# Nanobody designs against Sulac_2012

The target is the UPF0234 protein Sulac_2012 from Sulfobacillus.

Target sequence: MAKDNSFDIVSEPDWAEVLNAIDQVRRETANRYDFRGHSITVDYDDKAHEIHLDAPSGMIMDALSTVVGEKMARRNVSLRFLDYGEVEPHGMDRARRTIKLKAGIATADAKKIQKAIRDLGVKVDTQIQGDAIRVSGKSRDDLQRVIQALKAQDFGIELVFTNFR

Starting nanobody, numbered sequentially along the chain: EVQLQESGGGLVQAGGSLRLSCAASGSISSYKYTGWYRQAPGKQREVVAVIFSGGRTIYVDSVKGRFTISRDNAKNTVYLQMNSLKPEDTAVYYCNVVGRGYGGKMEWGKGTLVTVSS

A model of the two together, with the target as the first chain:
């Protein structure tokens, strides 16, 4: 029906807050005594959704990685979005690390979410649309029941409910 | 090392418009991203809008649909078109550039004040 109510389920951080957190990490690397004077890189790849860290030692890399998490939390970016890669050696004694910002709902997770919605017995339709799920139905109350039920479950990813129509 | 100079701030009534400009002393096209941040009284400096070298933009939710970031690489200038201004938009606005890769640097302008009266 062309006049059904709908919303989207996405898994995406607030990108402006991600940038705010990264700026705060960079500010701390410039000012904090144990970082200051070292060659430290905090680089953000917007296409890959990756933070690239480069530090002069594993010890400094561990401290830097902790600061990334602290600034994300301070900006209310869920740490569930962060996938910390392994610390890798780079050149003489340096360490590199990639932190992936998980965005989008993988097909396997989308199917689990669809099943959870079907198991509710609520009269709604779901459609996987790329890395998101559209939920539609005639009753706003039914759509709200879906949202509450999904919030009560743990799918291992952060769900955001948006684009209400 | 690039130097940044903001202009275009001032006093405007709610609902009005302003266009901020940020002139750079050197090429901005070589930076990973450039943007506008603002600092309201008693608050931390925070993102308003960012434009990446590939053209992708990010806006804070409170300005989406009202503000537009753009750049003119030939003039080494970044712009912020601010429409439908609200008193909550009152702040000092800073532009910045963020360098690429290993050892990349962040440069800030001195800021321009925008005051939106009710």
């Amino acid at each position: 029906m062309a006049k059904d109510n709908s919303f989207d389920i996405v898994s995406e951080p607030d990108w402006a807050e991600v940038l705010n957190a990264i700026d705060q990490v960079r500010r701390e690397t410039a000012n904090r005594y144990d970082f200051r004077g070292h060659s430290i890189t905090v680089d953000y790849d917007d296409k890959a959704h990756e933070i690239h860290l480069d530090a002069p030692s594993g010890m400094i890399m561990d401290a830097l990685s902790t600061v990334v998490g602290e600034k994300m939390a301070r900006r209310n970016v869920s740490l569930r979005f962060l996938d910390y890669g392994e610390v890798e050696p780079h050149g003489m004694d340096r360490a590199r690390r990639t932190i992936k910002l998980k965005a989008g709902i993988a097909t396997a997770d989308a199917k689990k979410i669809q099943k959870a919605i079907r198991d509710l017995g609520v009269k709604v339709d779901t459609q996987i649309q790329g890395d998101a799920i559209r939920v539609s139905g005639k009753s706003r109350d039914d759509l709200q029941r879906v949202i509450q039920a999904l919030k009560a479950q743990d799918f291992g990813i952060e769900l955001v409910f948006t684009n209400f129509r | 090392e690039v130097q940044l100079q903001e202009s275009g701030g001032g006093l405007v009534q709610a609902g009005g418009s302003l266009r901020l400009s940020c002139a750079a002393s050197g090429s901005i096209s070589s930076y990973k991203y450039t943007g506008w941040y603002r600092q309201a009284p008693g608050k931390q400096r925070e993102v308003v809008a960012v434009i990446f070298s590939g053209g992708r933009t990010i806006y804070v939710d409170s300005v989406k649909g009202r503000f537009t970031i753009s750049r003119d690489n030939a003039k080494n200038t970044v712009y912020l078109q601010m429409n439908s201004l609200k008193p909550e938009d009152t702040a000092v606005y800073y532009c910045n550039v963020v360098g690429r890769g290993y050892g990349g640097k962040m440069e800030w302008g001195k800021g321009t004040l925008v005051t939106v009266s009710s």

All structures and binding effects here are computed, and none has been measured.

## Design 1

With the starting nanobody as the parent sequence, what do Y33G in CDR1 and F52Y in CDR2 do?

Result: The pair is predicted to be severely damaging. Binder Y33 hydrogen-bonds to target R26, while binder F52 rests against target L19, Y44 and D46. Removing the first side chain and adding a hydroxyl to the second leaves no reliable pose, and either edit could be responsible.

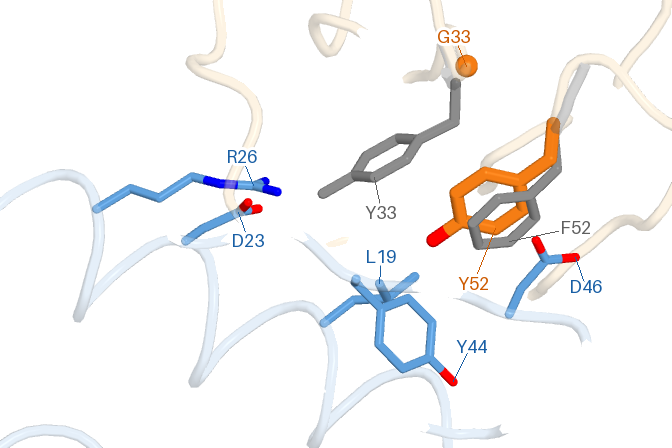
Y33G and F52Y laid onto the earlier pose near target L19, R26 and D46, with old side chains gray, new ones orange and target residues blue. Dashes in these pictures mark polar contacts in a single prediction; only those that persist from model to model count as bonds in the text.

## Design 2

What if F52Y accompanies K32V in CDR1?

Result: This design also falls far behind in the prediction. Binder K32 forms a salt bridge with target D43 and a hydrogen bond to the target's Y44 backbone. Valine's side chain can supply neither, and the pose becomes uncertain, although F52Y may share the blame.

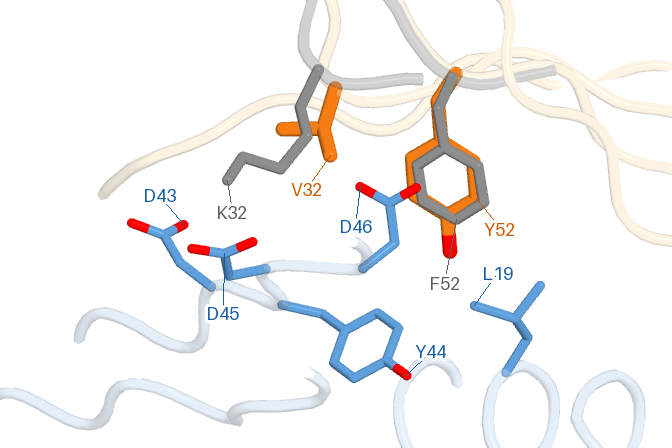
K32V and F52Y near target L19, D43, Y44 and D46.

## Design 3

How does R56N in CDR2 fare with G101E in CDR3?

Result: Binding is less likely, by the model. Neutral asparagine gives up binder R56's salt bridge to target D46. Binder G101 grazes target T41 and D43, whereas glutamate finds no lasting partner. Extra negative charge may suit this acidic surface poorly.

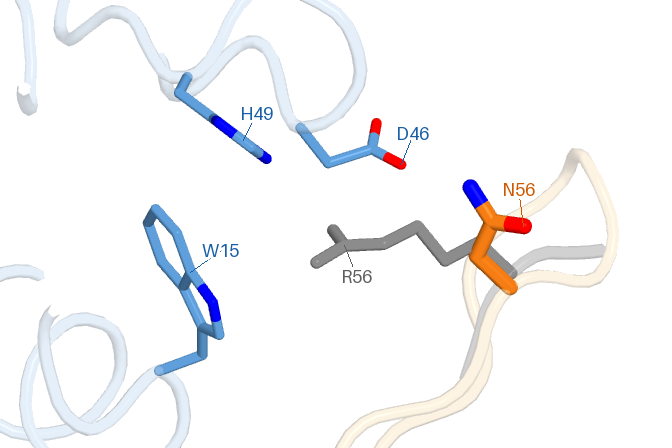
R56N near target W15, D46 and H49.

## Design 4

What follows from F52H plus V98Q in CDR3?

Result: The design comes out behind in the prediction. Glutamine turns slight contact with target R26 into hydrogen bonds with R26 and D43. The more polar histidine, however, only brushes target D46 and K47, and the loss of phenylalanine's packing may outweigh those bonds.

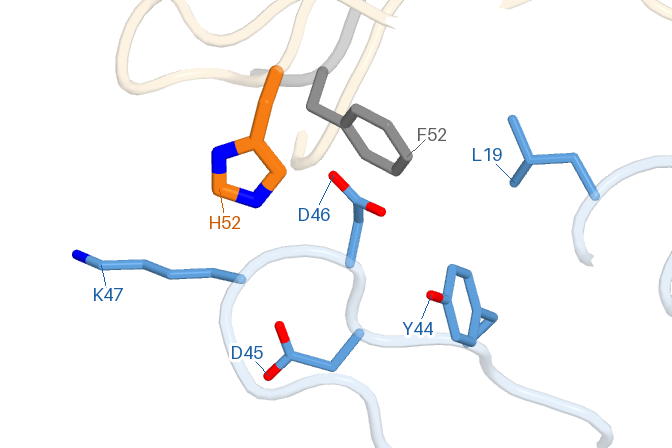
F52H near target L19, Y44, D46 and K47.

## Design 5

What does Y33R do alone?

Result: It is predicted to be advantageous, and joins the parent sequence. The contacts do not readily explain this, since a hydrogen bond to target R26 gives way to two positive charges close together. Elsewhere, binder Y102 gains packing against target T41.

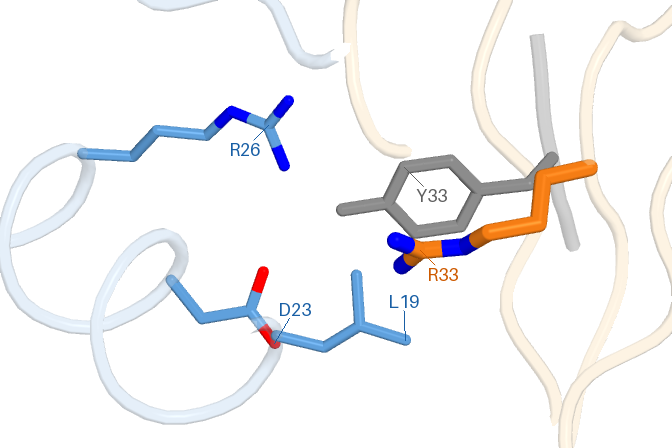
Y33R near target L19, D23 and R26.

## Design 6

How does G104P in CDR3 compare?

Result: The edit is predicted to be tolerated, with no gain, and is not kept. Proline's ring meets target D43 more fully than glycine does. Losses elsewhere may offset this, including packing between binder Y102 and target T41.

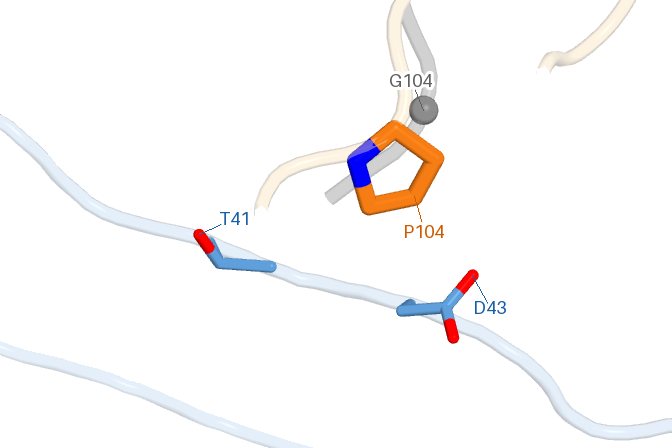
G104P near target T41 and D43.

## Design 7

What happens when R33Y is combined with Y102W in CDR3?

Result: The prediction is about level, so the parent sequence stands. Tyrosine 33 removes the like-charge pairing with target R26 but scarcely engages it. Tryptophan lies against target D54 and R96, where Y102 meets T41, H52 and D54. Opposing effects could be cancelling.

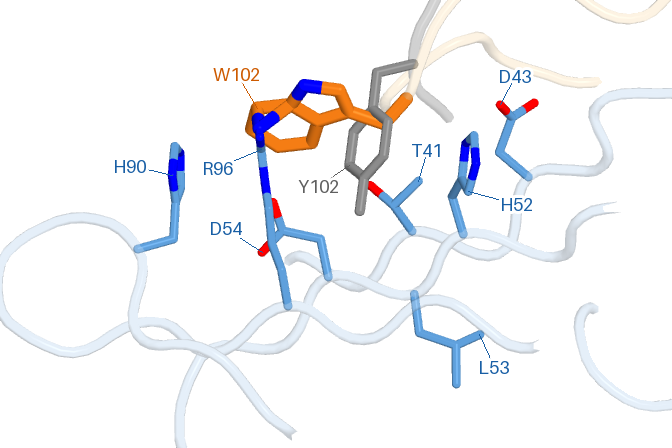
Y102W near target T41, H52, D54 and R96.

## Design 8

What is the effect of I58V in CDR2?

Result: By the model, binding is about as likely as before, and I58 stays. Valine is one carbon smaller but still reaches target W15, A16 and L19, so either branched side chain seems to suit this hydrophobic patch.

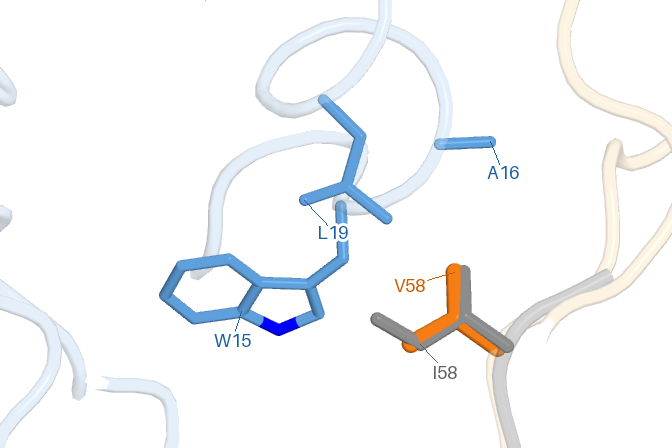
I58V near target W15, A16 and L19.

## Design 9

How does Y102M fare?

Result: It is predicted to be tolerated, but is not adopted. Flexible methionine loses the ring's contacts with target T41, H52 and D54 and finds no stable replacement. Those contacts are apparently dispensable in this parent sequence.

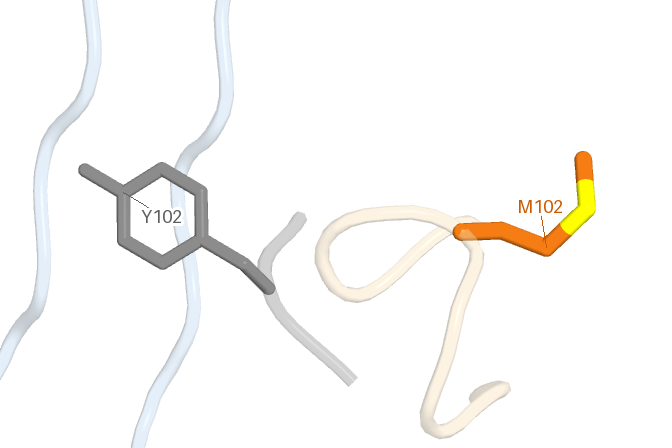
Y102M with the old binder laid onto the new pose, and no target residue close enough to draw.

## Design 10

What do F52L and the CDR3 edit M106L do together?

Result: They are predicted to be damaging. Binder L52 keeps contact with target D46, while binder L106 retains target R26 but loses D23. Binder K32 also loses its bond to the target's Y44 backbone, suggesting a shifted fit that cannot be assigned to one edit.

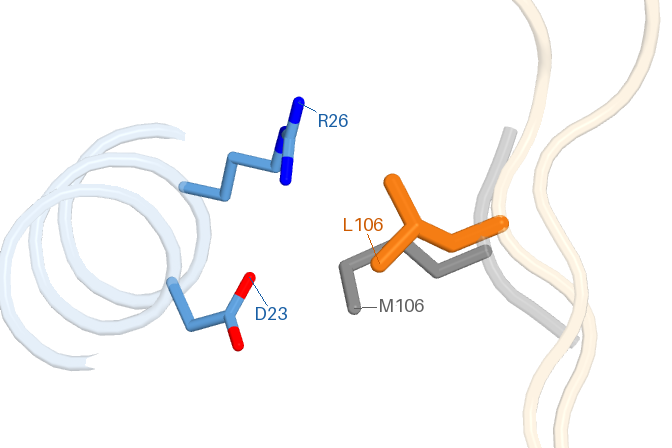
M106L near target D23 and R26.

## Design 11

What about Y102K?

Result: Neither sequence comes out ahead in the prediction, and Y102 remains. Lysine replaces the ring's packing with only a glancing contact at target D54. Despite their opposite charges, no salt bridge appears.

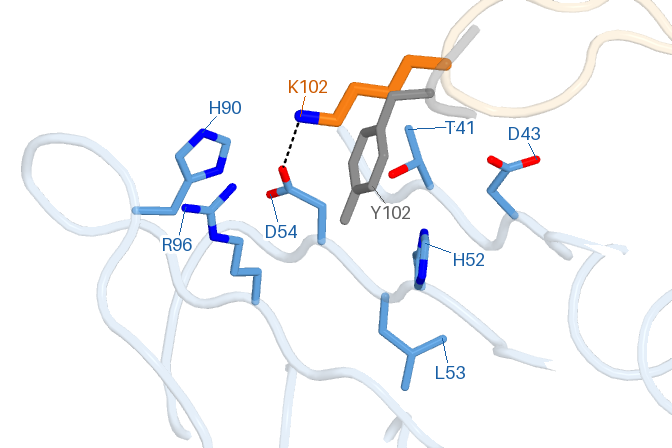
Y102K near target T41, H52, D54 and R96.

## Design 12

How do V98E and M106S perform together?

Result: The design comes out ahead in the prediction, and both edits enter the parent sequence. Binder V98 has no stable partner, whereas glutamate forms a salt bridge with target R26, despite lying near target D43. Small serine gives up methionine's packing against target D23 and R26, perhaps making room. Binder R33 also gains a hydrogen bond to the target's Y44 backbone, and binder R45 a salt bridge to target D23. Neither edit is tested alone.

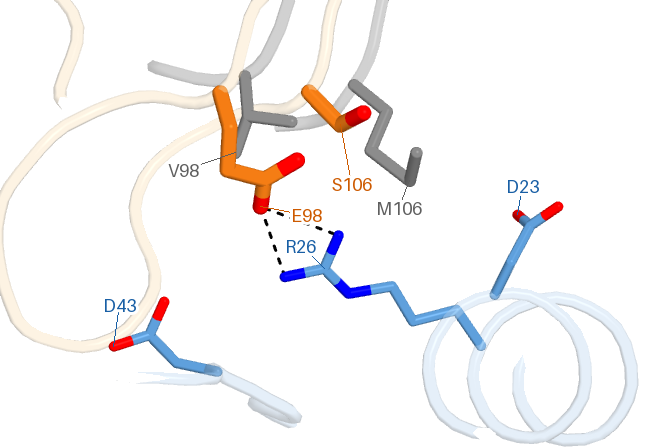
V98E and M106S near target D23, R26 and D43.

## Design 13

What does Y59I in CDR2 change?

Result: Predicted binding is essentially unchanged, and the edit is dropped. Tyrosine only skims target A16 and isoleucine makes no consistent contact, suggesting a peripheral position.

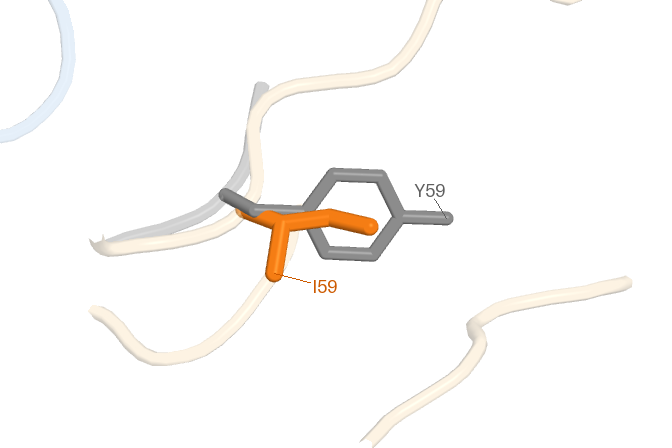
Y59I, with no target residue close enough to draw.

## Design 14

What follows from K32I with R56Y?

Result: The design is much less likely to bind, by the model. Isoleucine loses lysine's salt bridge to target D43 and hydrogen bond to the Y44 backbone. Binder position 56 touches the target only lightly before and after. K32I is therefore the likelier cause, consistent with design 2, though both edits remove positive charge.

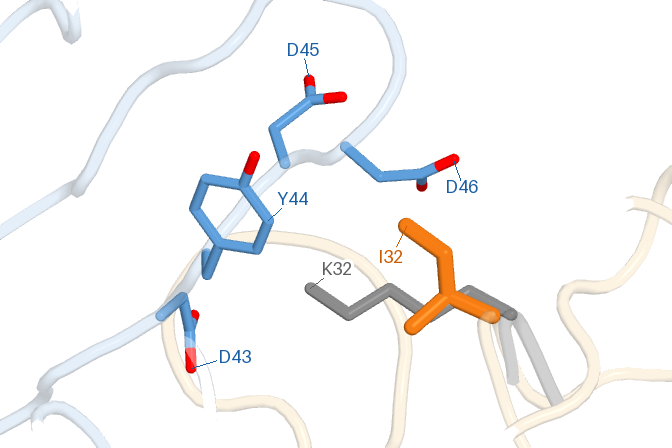
K32I near target D43, Y44, D45 and D46.

## Design 15

How does F52V fare alongside Y102W?

Result: The pair is predicted to be advantageous, and both edits are carried forward. Valine preserves contact with target D46 and may free space for binder R33, which gains a salt bridge to D46 and packing against target L19. Like tyrosine, the larger tryptophan lies against target H52, D54 and R96. It trades T41 contact and an L53 backbone bond for L53 packing and a hydrogen bond to H52. The credit cannot be divided.

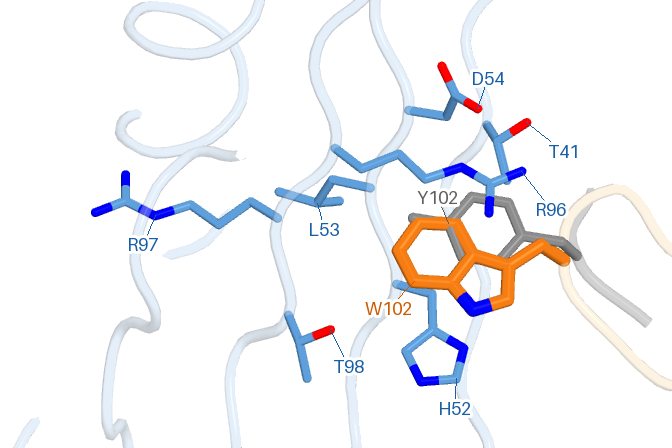
Y102W near target H52, L53, D54 and R96.

## Design 16

What do Y59F and E98K do?

Result: Together they fall behind in the prediction. Phenylalanine keeps tyrosine's faint contact with target A16. Lysine replaces the salt bridge to target R26 with a like-charge pairing, making the charge reversal the more plausible cause.

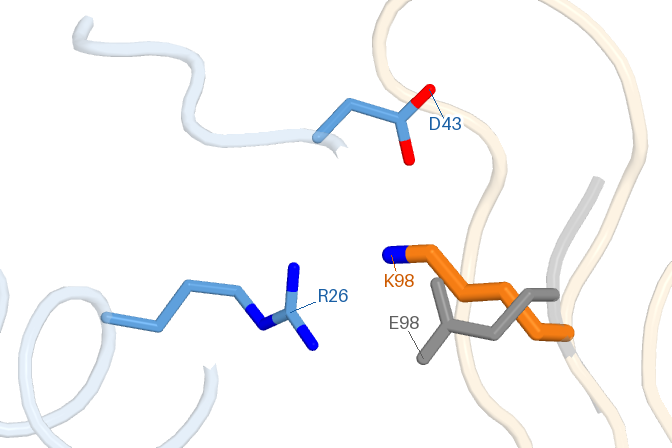
E98K near target R26 and D43.

## Design 17

What happens with R33N and the CDR3 edit G103H?

Result: By the model, this design is less likely to bind. Short, neutral asparagine loses arginine's links to target L19, D46 and the Y44 backbone, which probably matters most. Binder position 103 merely shifts from grazing target T41 to grazing R96, while binder W102 loses its hydrogen bond to target H52.

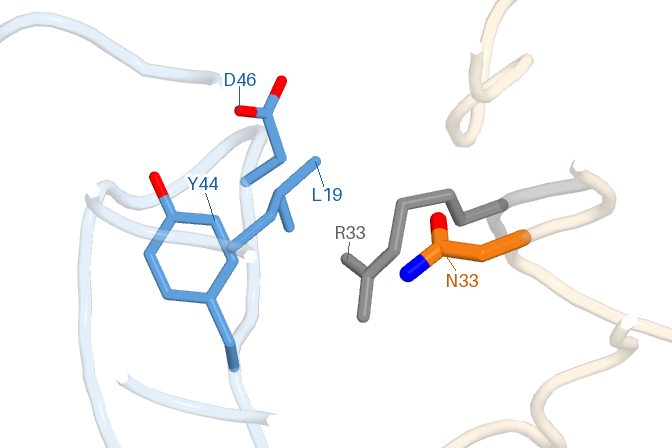
R33N near target L19, Y44 and D46.

## Design 18

What is the effect of V52D?

Result: It is predicted to be tolerated, without benefit, so V52 stays. Aspartate loses valine's contact with target D46, as might be expected of like charges. That contact seems to contribute little here.

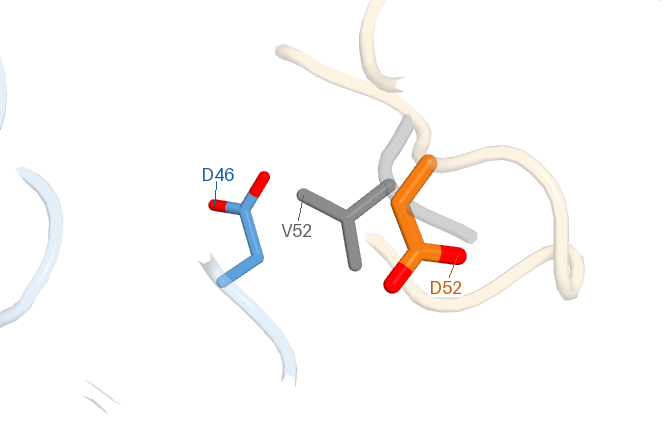
V52D near target D46.

## What the predictions favor

Design 15 is the best overall. With Y33R, F52V, V98E, Y102W and M106S, it comes out far ahead of the starting nanobody in the prediction, with a confidently modelled interface.

Final sequence: EVQLQESGGGLVQAGGSLRLSCAASGSISSYKRTGWYRQAPGKQREVVAVIVSGGRTIYVDSVKGRFTISRDNAKNTVYLQMNSLKPEDTAVYYCNVEGRGWGGKSEWGKGTLVTVSS

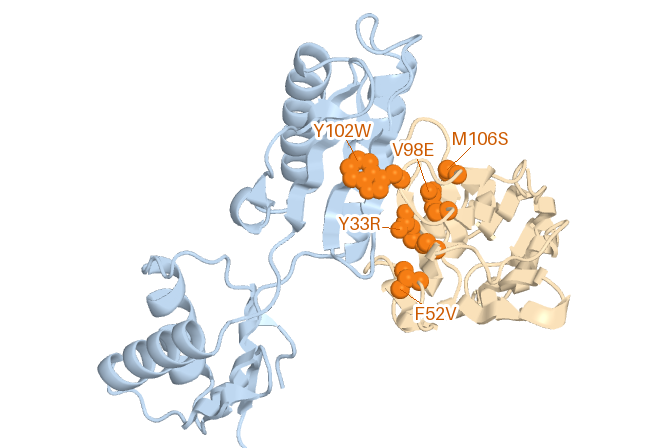
The final complex, with the target pale blue, the binder pale orange and changed side chains as orange spheres.

The predictions favor long, positive side chains at binder positions 32 and 33, reaching target D43, D46 and the Y44 backbone, and glutamate at 98 facing target R26. Small residues at 52 and 106 accompany the predicted gains. Tryptophan at 102 covers target H52, L53, D54 and R96, although earlier designs accept nonaromatic residues there.

On the target's helical face, hydrophobic binder residues V47, V50 and I58 together cover W15, A16, L19 and N20. Framework residues Y37 and R45 engage target D23, and binder Q44 hydrogen-bonds to target Q24. Of these, only position 58 is varied, and it accepts valine.

The model argues against hydrophobic replacements for K32, short neutral residues at 33, lysine at 98 and tyrosine at 52, though each warning rests on designs with paired edits.